Engineer: The target is a bacterial PAS domain S-box protein, or one domain of it: MQNELLSEAILDQIADAVIYADRSGDIARWNRASVAMFGFSSEEALGQRLDLIIPEHLRAPHWRGFDAAMSTAVMKLQGRPTLTQALHKSGRKLYVEMTFALVKGDDDNVLGAVAMARDVTERIERERSAARTT

The starting binder is an antibody Fv: VH: QVQLVQSGAEVKKPGASVKVSCKASGYTFTYYYINWMRQAPGQGLEWMGWIYPKSGVAKYADKFQGRVTFTLDTSISTAYMELSRLRSDDTAVYYCARKDQPLNGLDYWGQGTLVTVSS VL: DVVMTQSPLSLPVTLGQPASISCRSSQSLPSSGRPPRLHWYLQKPGQSPQLLIYKVSNRASGVPDRFSGSGSGTDFTLKISRVEAEDVGVYYCMQNTHDPPTFGQGTKLEIK

The predicted pose of the binder on its target:
């Protein structure tokens, strides 16, 4: 009981966005930083598919990779920061650096995947503006 | 071998609360969502919400928000649904069901619990 | 909320004949390269619902191959190629592609 409450508080209060999706890709964890970054409340995000924050053109390749990871128990991008695009609730584009890990149960069955995300939109937009003026 | 066994029928007065149990067996309880539905006499099925035992997170249908609470006792593989401030139109059979994540369907259902709200 | 409309609501059928049940959604049920989460349940008299078809066209374990599902977008169909006495009951479609999950109003299948 006490360890469960502390673990929940830690996950909810970590400064980076933490998103956990179950095997089907439905959001089952959405911390405070995720609310701040993407604009969807916890009530709005829980139970929704990851499509909620994925631009349409990235959805098919995302699901191919996700489904492969669930079936093979291998995450190709494990722990490696990956730059990608995401959507805020308002529709504005975000650039996020994400790291991913599989979540496995006591019997090594895959239960889903967890991601941590950092908003790098300002950096990316600054870099693109600098490149255009040179 | 997967089974969901619910608590027995209840008769309640308006304004009371009811707590229905749903005991799971034959699978790893914490790996699957438990959904709650109800069916008023002669009516169709109505979704009430779900709870995910692994995380303890619950989601409630808007109609029941503020009146329904889902809880768990993972040590005995049991989910609970408590509905408060009962009205006569809460008379229904209440079902728990497991959601299989790859299928996304409700693959095993409890036998149902009749809750009758009358004076 | 997505409204699921079934037709017919009552379906009397002669034993051995085919039956077809329609389910229409008020919004498209698309998925980003994945099948829509549209499922069919049978509630036999006096019993709990049981899953027949998941994700449009996949038969659940133990379901006879005389049951098939099809459809896309807003229009989905459950077919029984040859109705048997054990098929009597109320059939529900259900979507959980969009939040919240919603059920159709049910189709009562009876033997003439």
């Amino acid at each position: 009981m006490q360890n469960e409450l502390l673990s929940e508080a830690i996950l909810d209060q970590i400064a980076d966005a933490v998103i956990y999706a179950d095997r089907s890709g439905d959001i089952a964890r959405w911390n405070r930083a995720s609310v701040a970054m993407f604009g969807f409340s916890s009530e709005e995000a829980l139970g929704q598919r990851l499509d909620l924050i994925i631009p349409e053109h990235l959805r098919a390749p995302h699901w191919r990779g996700f489904d492969a990871a669930m079936s093979t128990a291998v995450m190709k991008l494990q722990g490696r920061p990956t730059l990608t695009q995401a959507l805020h609730k308002s529709g504005r584009k975000l650039y996020v650096e994400m790291t991913f890990a599989l979540v496995k149960g006591d019997d090594d069955n895959v239960l889903g995947a967890v991601a941590m995300a950092r908003d790098v939109t300002e950096r990316i937009e600054r870099e693109r503006s600098a490149a255009r003026t040179t | 071998q997967v089974q969901l066994v619910q608590s027995g029928a209840e008769v309640k007065k308006p304004g009371a609360s009811v707590k229905v149990s749903c005991k799971a067996s034959g699978y790893t309880f914490t790996y699957y969502y438990i959904n709650w539905m109800r069916q008023a006499p002669g009516q169709g099925l109505e979704w009430m919400g779900w709870i995910y035992p692994k995380s303890g997170v619950a989601k409630y249908a808007d109609k029941f928000q503020g009146r329904v609470t889902f809880t768990l006792d993972t040590s005995i593989s049991t989910a609970y649904m408590e509905l408060s401030r009962l009205r006569s139109d809460d008379t229904a059979v209440y079902y728990c069901a497991r959601k299989d994540q790859p299928l996304n369907g409700l693959d095993y259902w409890g036998q149902g619990t009749l809750v009758t709200v009358s004076s | 909320d997505v409204v699921m409309t079934q037709s017919p609501l009552s379906l009397p059928v002669t034993l051995g004949q085919p039956a077809s049940i329609s389910c229409r959604s008020s919004q498209s049920l698309p998925s980003s390269g994945r099948p829509p989460r549209l499922h069919w349940y049978l509630q036999k008299p006096g019993q709990s619902p049981q899953l027949l078809i998941y994700k449009v066209s996949n038969r659940a374990s133990g379901v006879p191959d005389r049951f098939s599902g099809s459809g896309s977008g807003t229009d989905f169909t459950l077919k029984i190629s040859r109705v048997e006495a054990e098929d009597v009951g109320v059939y529900y479609c259900m979507q959980n592609t969009h939040d919240p999950p919603t059920f159709g109003q049910g189709t009562k299948l009876e033997i003439k």

Where do they meet?

Analyst: Every structure and outcome here is predicted, and none is measured. Numbering runs sequentially along each chain. The site centres on target Asp22 to Arg29, with Leu46, Arg49, Trp63, Asp67, Asp107 and Leu111 nearby. VH covers most of it, while VL reaches toward the Trp63 helix. Each candidate is compared with the template, the best design so far.

Engineer: In which direction does VH Y31D + VL R34F push binding?

Analyst: Downward, by prediction. VH Tyr31 lies against the target's Gly105 to Asp107 loop and Leu111, hydrogen-bonding to the loop. VL Arg34 bonds to the target's Ser24 backbone, rests on Trp63 and pairs with Asp67. The candidate cannot be placed reliably. Acid beside an acidic loop and a lost positive charge are both plausible causes.

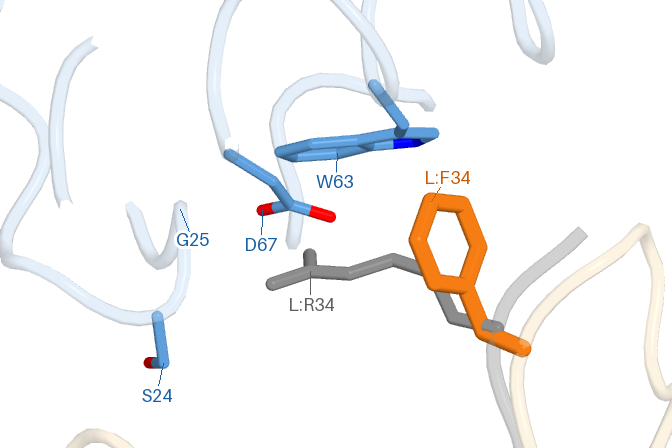
VL R34F overlaid on the earlier pose, with the old side chain gray, the new one orange, and target Ser24, Trp63 and Asp67 blue. Dashes in these pictures mark polar contacts in a single prediction; the text follows the consensus of the predictions, so the two can differ.

Engineer: Explain briefly how VH S55T + VL S31K changes binding.

Analyst: It is predicted to erode binding. VH Ser55 only grazes target Glu8, Ala28 and Arg29, and VL Ser31 has no lasting contact. The new pose is uncertain, and the old contacts do not explain the loss.

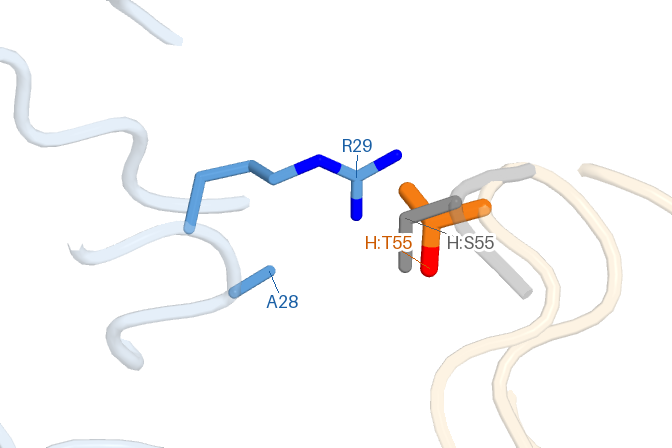
VH S55T beside target Ala28 and Arg29.

Engineer: Evaluate VH N104Y against the template.

Analyst: It probably underperforms. VH Asn104 hydrogen-bonds to target Ser24. Tyrosine may be too bulky to serve that small polar partner, though there is no dependable pose to show it.

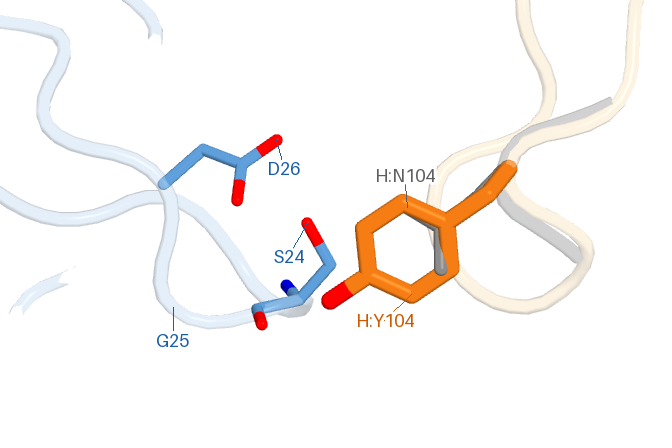
VH N104Y overlaid on the earlier pose, near target Ser24, Gly25 and Asp26.

Engineer: Should VH Y52W bind better or worse than the template?

Analyst: Worse, as modelled. VH Tyr52 sits against target Ala28. Where tryptophan would settle is unclear, but its wider ring may fit poorly against that strand.

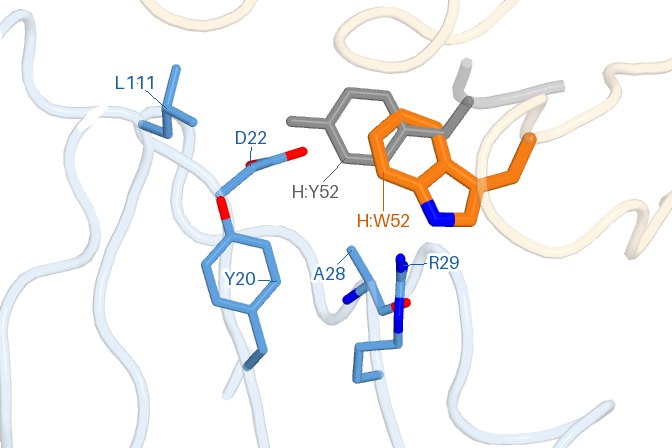
VH Y52W among target Tyr20, Asp22, Ala28 and Arg29.

Engineer: VL D99Y: good idea or bad idea for binding?

Analyst: Good idea; predicted affinity rises, and this becomes the template. Aspartate and tyrosine alike only brush target Gln48 from CDR-L3, while elsewhere VH Pro102 comes to rest on target Arg23. The local contacts do not account for the gain.

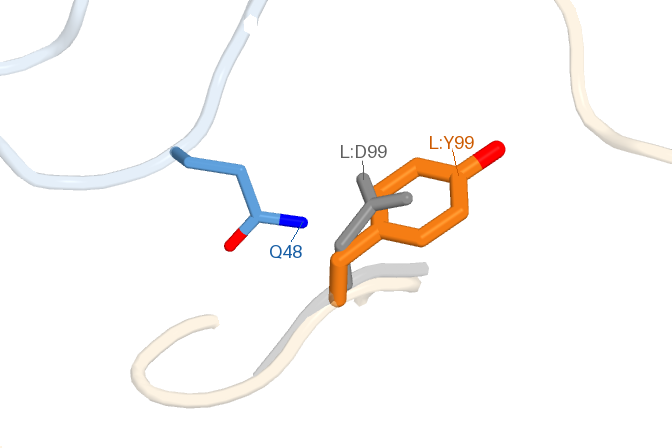
VL D99Y beside target Gln48.

Engineer: Which way does VL R37K move binding?

Analyst: Sharply downward, in the prediction. VL Arg37 hydrogen-bonds to the target's Ser24 backbone, forms a salt bridge with Asp26 and lies along Arg49. The lysine candidate has no trustworthy pose. Since the charge is kept, I infer that arginine's reach and flat, branched hydrogen-bonding tip matter.

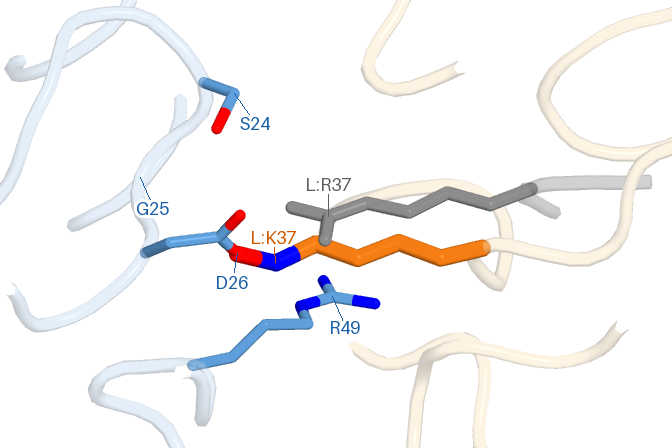
VL R37K near target Ser24, Asp26 and Arg49.

Engineer: What does VH S55V do to binding?

Analyst: It boosts predicted binding greatly and joins the template. Serine only skimmed the target, whereas valine packs against target Arg29. A compact nonpolar group in this part of CDR-H2 plausibly suits the hydrocarbon stretch of arginine's side chain.

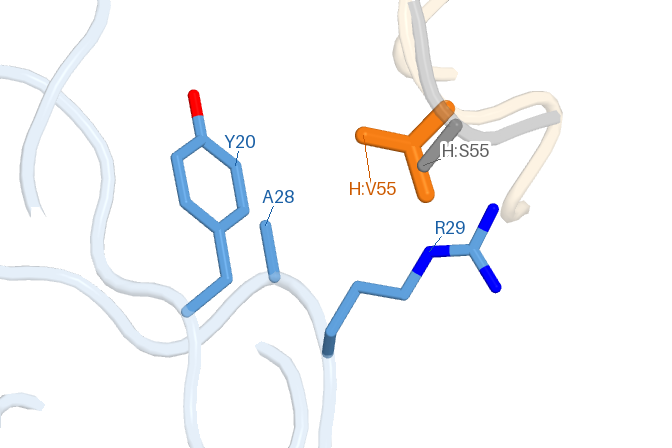
VH S55V near target Tyr20, Ala28 and Arg29.

Engineer: How does VH Y52A + VH P102E compare with the template?

Analyst: It probably falls short. In this template VH Tyr52 covers target Ala28 and hydrogen-bonds to target Tyr20; alanine does neither. VH Glu102 turns proline's faint touch on target Arg23 into a salt bridge. The VH Val55 backbone also bonds to target Arg29, and VL Tyr99 settles on target Gln48. Losing the ring may outweigh these gains, but the swaps are not separated.

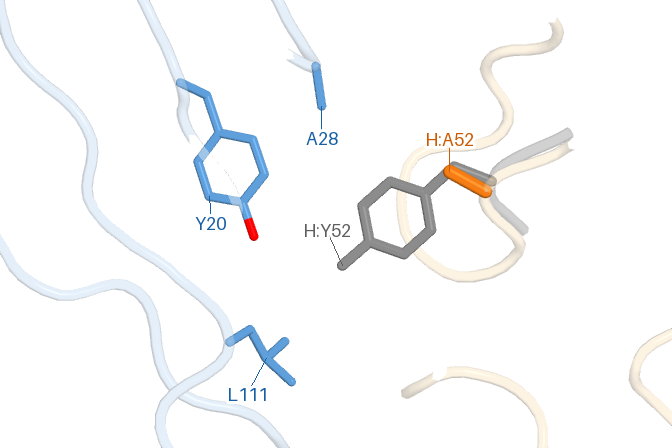
VH Y52A near target Tyr20, Ala28 and Leu111.

Engineer: Would VH W50N bind more or less tightly than the template?

Analyst: Far less tightly, by prediction. VH Trp50 lies on target Gly47, while asparagine makes no stable contact. VH Tyr52 also loses its bond to target Tyr20, although VL Tyr99 gains packing on target Gln48. Glycine leaves the backbone exposed, and a broad ring probably covers it better than a short polar group.

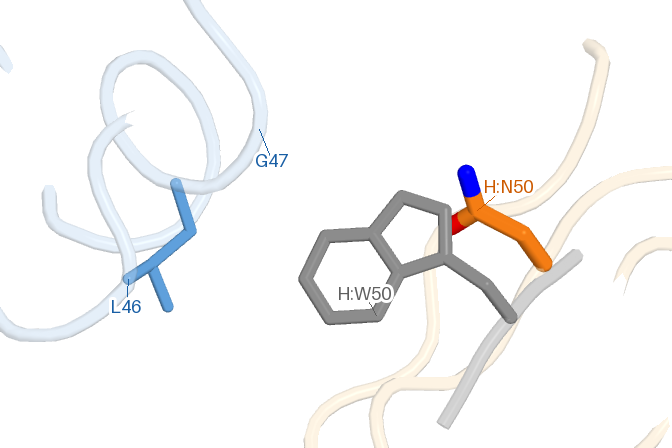
VH W50N beside target Leu46 and Gly47.

Engineer: Is VL R34V a good or bad idea?

Analyst: Bad idea; expected binding drops. Arginine's hold on target Ser24, Trp63 and Asp67 gives way to glancing contact with target Arg49, Trp63 and Asp67. Valine is uncharged and seems too short to span loop and helix.

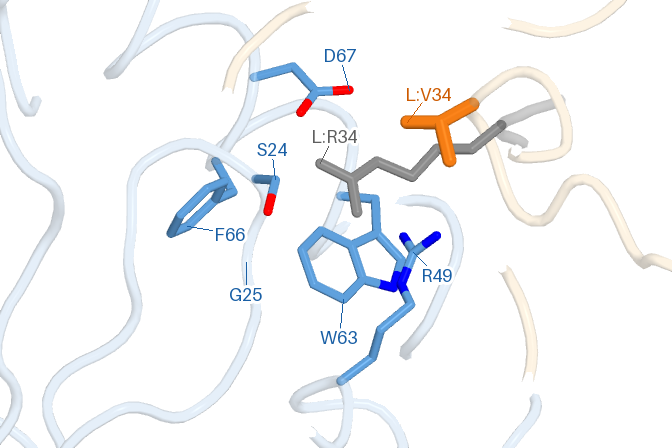
VL R34V among target Ser24, Arg49, Trp63 and Asp67.

Engineer: In which direction does VH Y52N push binding?

Analyst: Steeply downward, as computed. The tyrosine engages target Tyr20 and Ala28, and the asparagine candidate has no reliable placement. Asparagine can still hydrogen-bond, so the ring's shape and reach are likely what is missed.

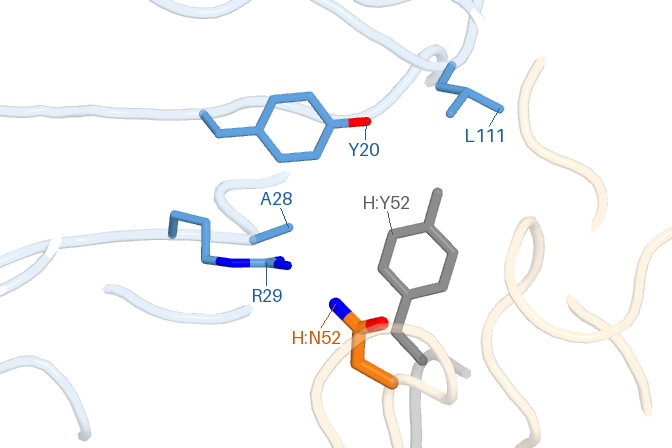
VH Y52N near target Tyr20, Ala28 and Arg29.

Engineer: How does VH V55Y change binding?

Analyst: It erodes predicted binding severely. Tyrosine keeps valine's contact with target Arg29 and adds target Tyr20, but VH Gln101 stops packing against target Arg23. The larger ring may shift the Fv, so that extra local contact costs fit elsewhere.

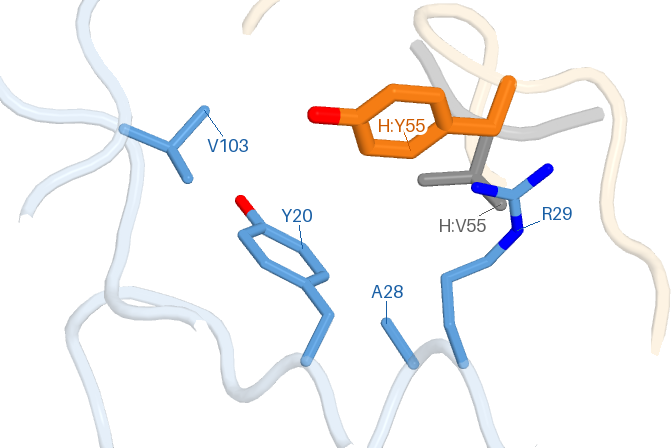
VH V55Y among target Tyr20, Ala28, Arg29 and Val103.

Engineer: Evaluate VH V57Y + VH P102D against the template.

Analyst: It probably outperforms it, and both swaps carry forward. VH Tyr57 keeps valine's contact with target Leu46 and extends to target Ala28. VH Asp102 forms a salt bridge with target Arg23, which proline hardly reached. VH Tyr52 loses its bond to target Tyr20, suggesting that bond is dispensable. Wider packing and charge pairing could each help, but neither is isolated.

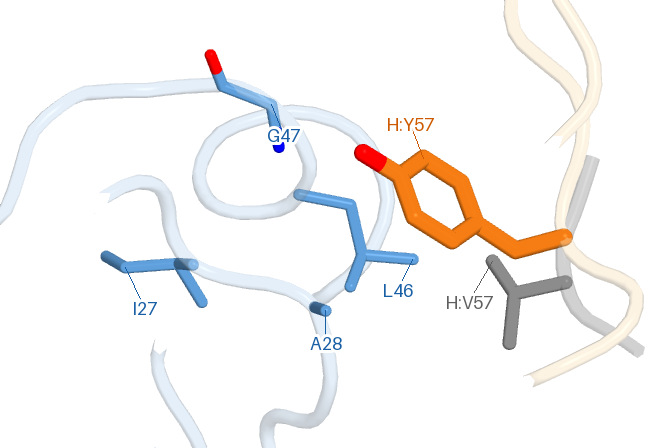
VH V57Y near target Ile27, Ala28, Leu46 and Gly47.

Engineer: Should VH N104M + VL R37K bind better or worse?

Analyst: Much worse, by prediction. VH Asn104 now only grazes target Ser24, while VL Arg37 still holds target Ser24, Asp26 and Arg49. The new arrangement is unresolved. VL R37K alone was very costly on an earlier template, so it is the likely cause, and methionine's share is unknown.

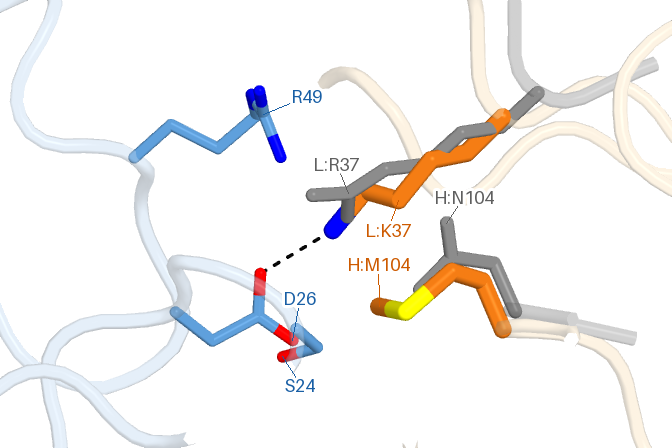
VH N104M + VL R37K near target Ser24, Asp26 and Arg49.

Engineer: VH W50S + VH Y52M: good idea or bad idea?

Analyst: Bad idea; modelled binding drops. The rings cover target Gly47 and Ala28 respectively, and neither replacement keeps a steady contact. New packing of VH Lys59 on target Leu46 and VL Tyr99 on target Gln48 apparently cannot replace that aromatic surface.

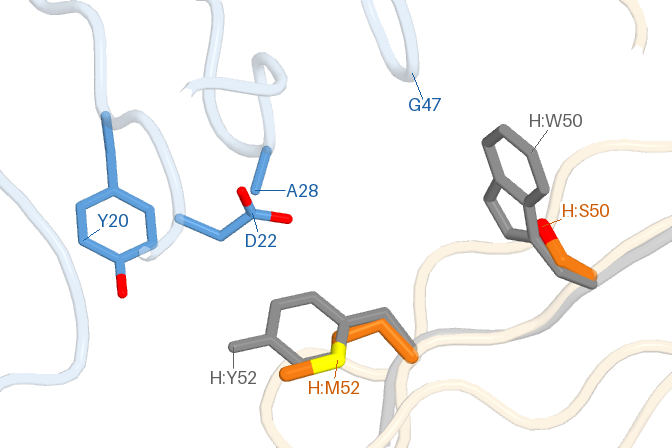
VH W50S + VH Y52M near target Tyr20, Asp22, Ala28 and Gly47.

Engineer: Which design ranks highest overall?

Analyst: The one carrying VH S55V + VH V57Y + VH P102D + VL D99Y. It is predicted to bind far better than the start, with a confidently modelled interface. Its sequence is: VH: QVQLVQSGAEVKKPGASVKVSCKASGYTFTYYYINWMRQAPGQGLEWMGWIYPKVGYAKYADKFQGRVTFTLDTSISTAYMELSRLRSDDTAVYYCARKDQDLNGLDYWGQGTLVTVSS VL: DVVMTQSPLSLPVTLGQPASISCRSSQSLPSSGRPPRLHWYLQKPGQSPQLLIYKVSNRASGVPDRFSGSGSGTDFTLKISRVEAEDVGVYYCMQNTHYPPTFGQGTKLEIK

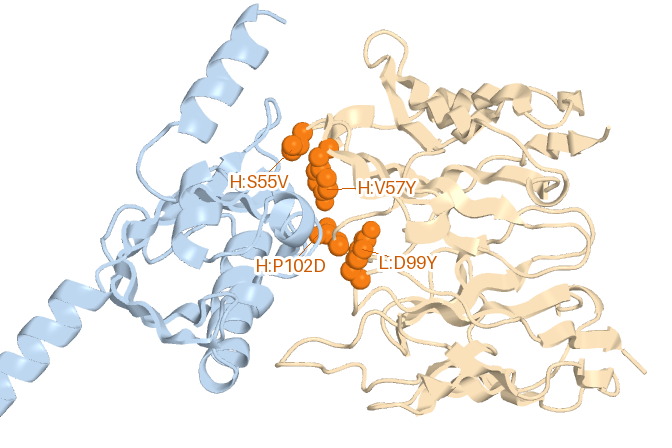
The final complex, with the target pale blue, the binder pale orange and the side chains that differ from the start as orange spheres.

Engineer: What does this target want from a binder?

Analyst: The predictions favor arginines at VL 34 and 37, which bond to the target's Ser24 backbone and pair with its Asp67 and Asp26 respectively. In CDR-H2 they favor VH Trp50 over target Gly47, VH Tyr52 on target Ala28 and a compact VH Val55 against target Arg29. VH Tyr57, spanning target Ala28 and Leu46, and VH Asp102, facing target Arg23, are supported as a pair. VL Tyr99 is favored for unclear reasons. VH Asn104 and VH Tyr31 seem worth keeping, though the latter changes only alongside another swap.

They disfavor lysine at VL 37, nonpolar residues at VL 34, small polar residues at VH 50, either enlarging or removing the ring at VH 52, and a bulky tyrosine at VH 55 or 104.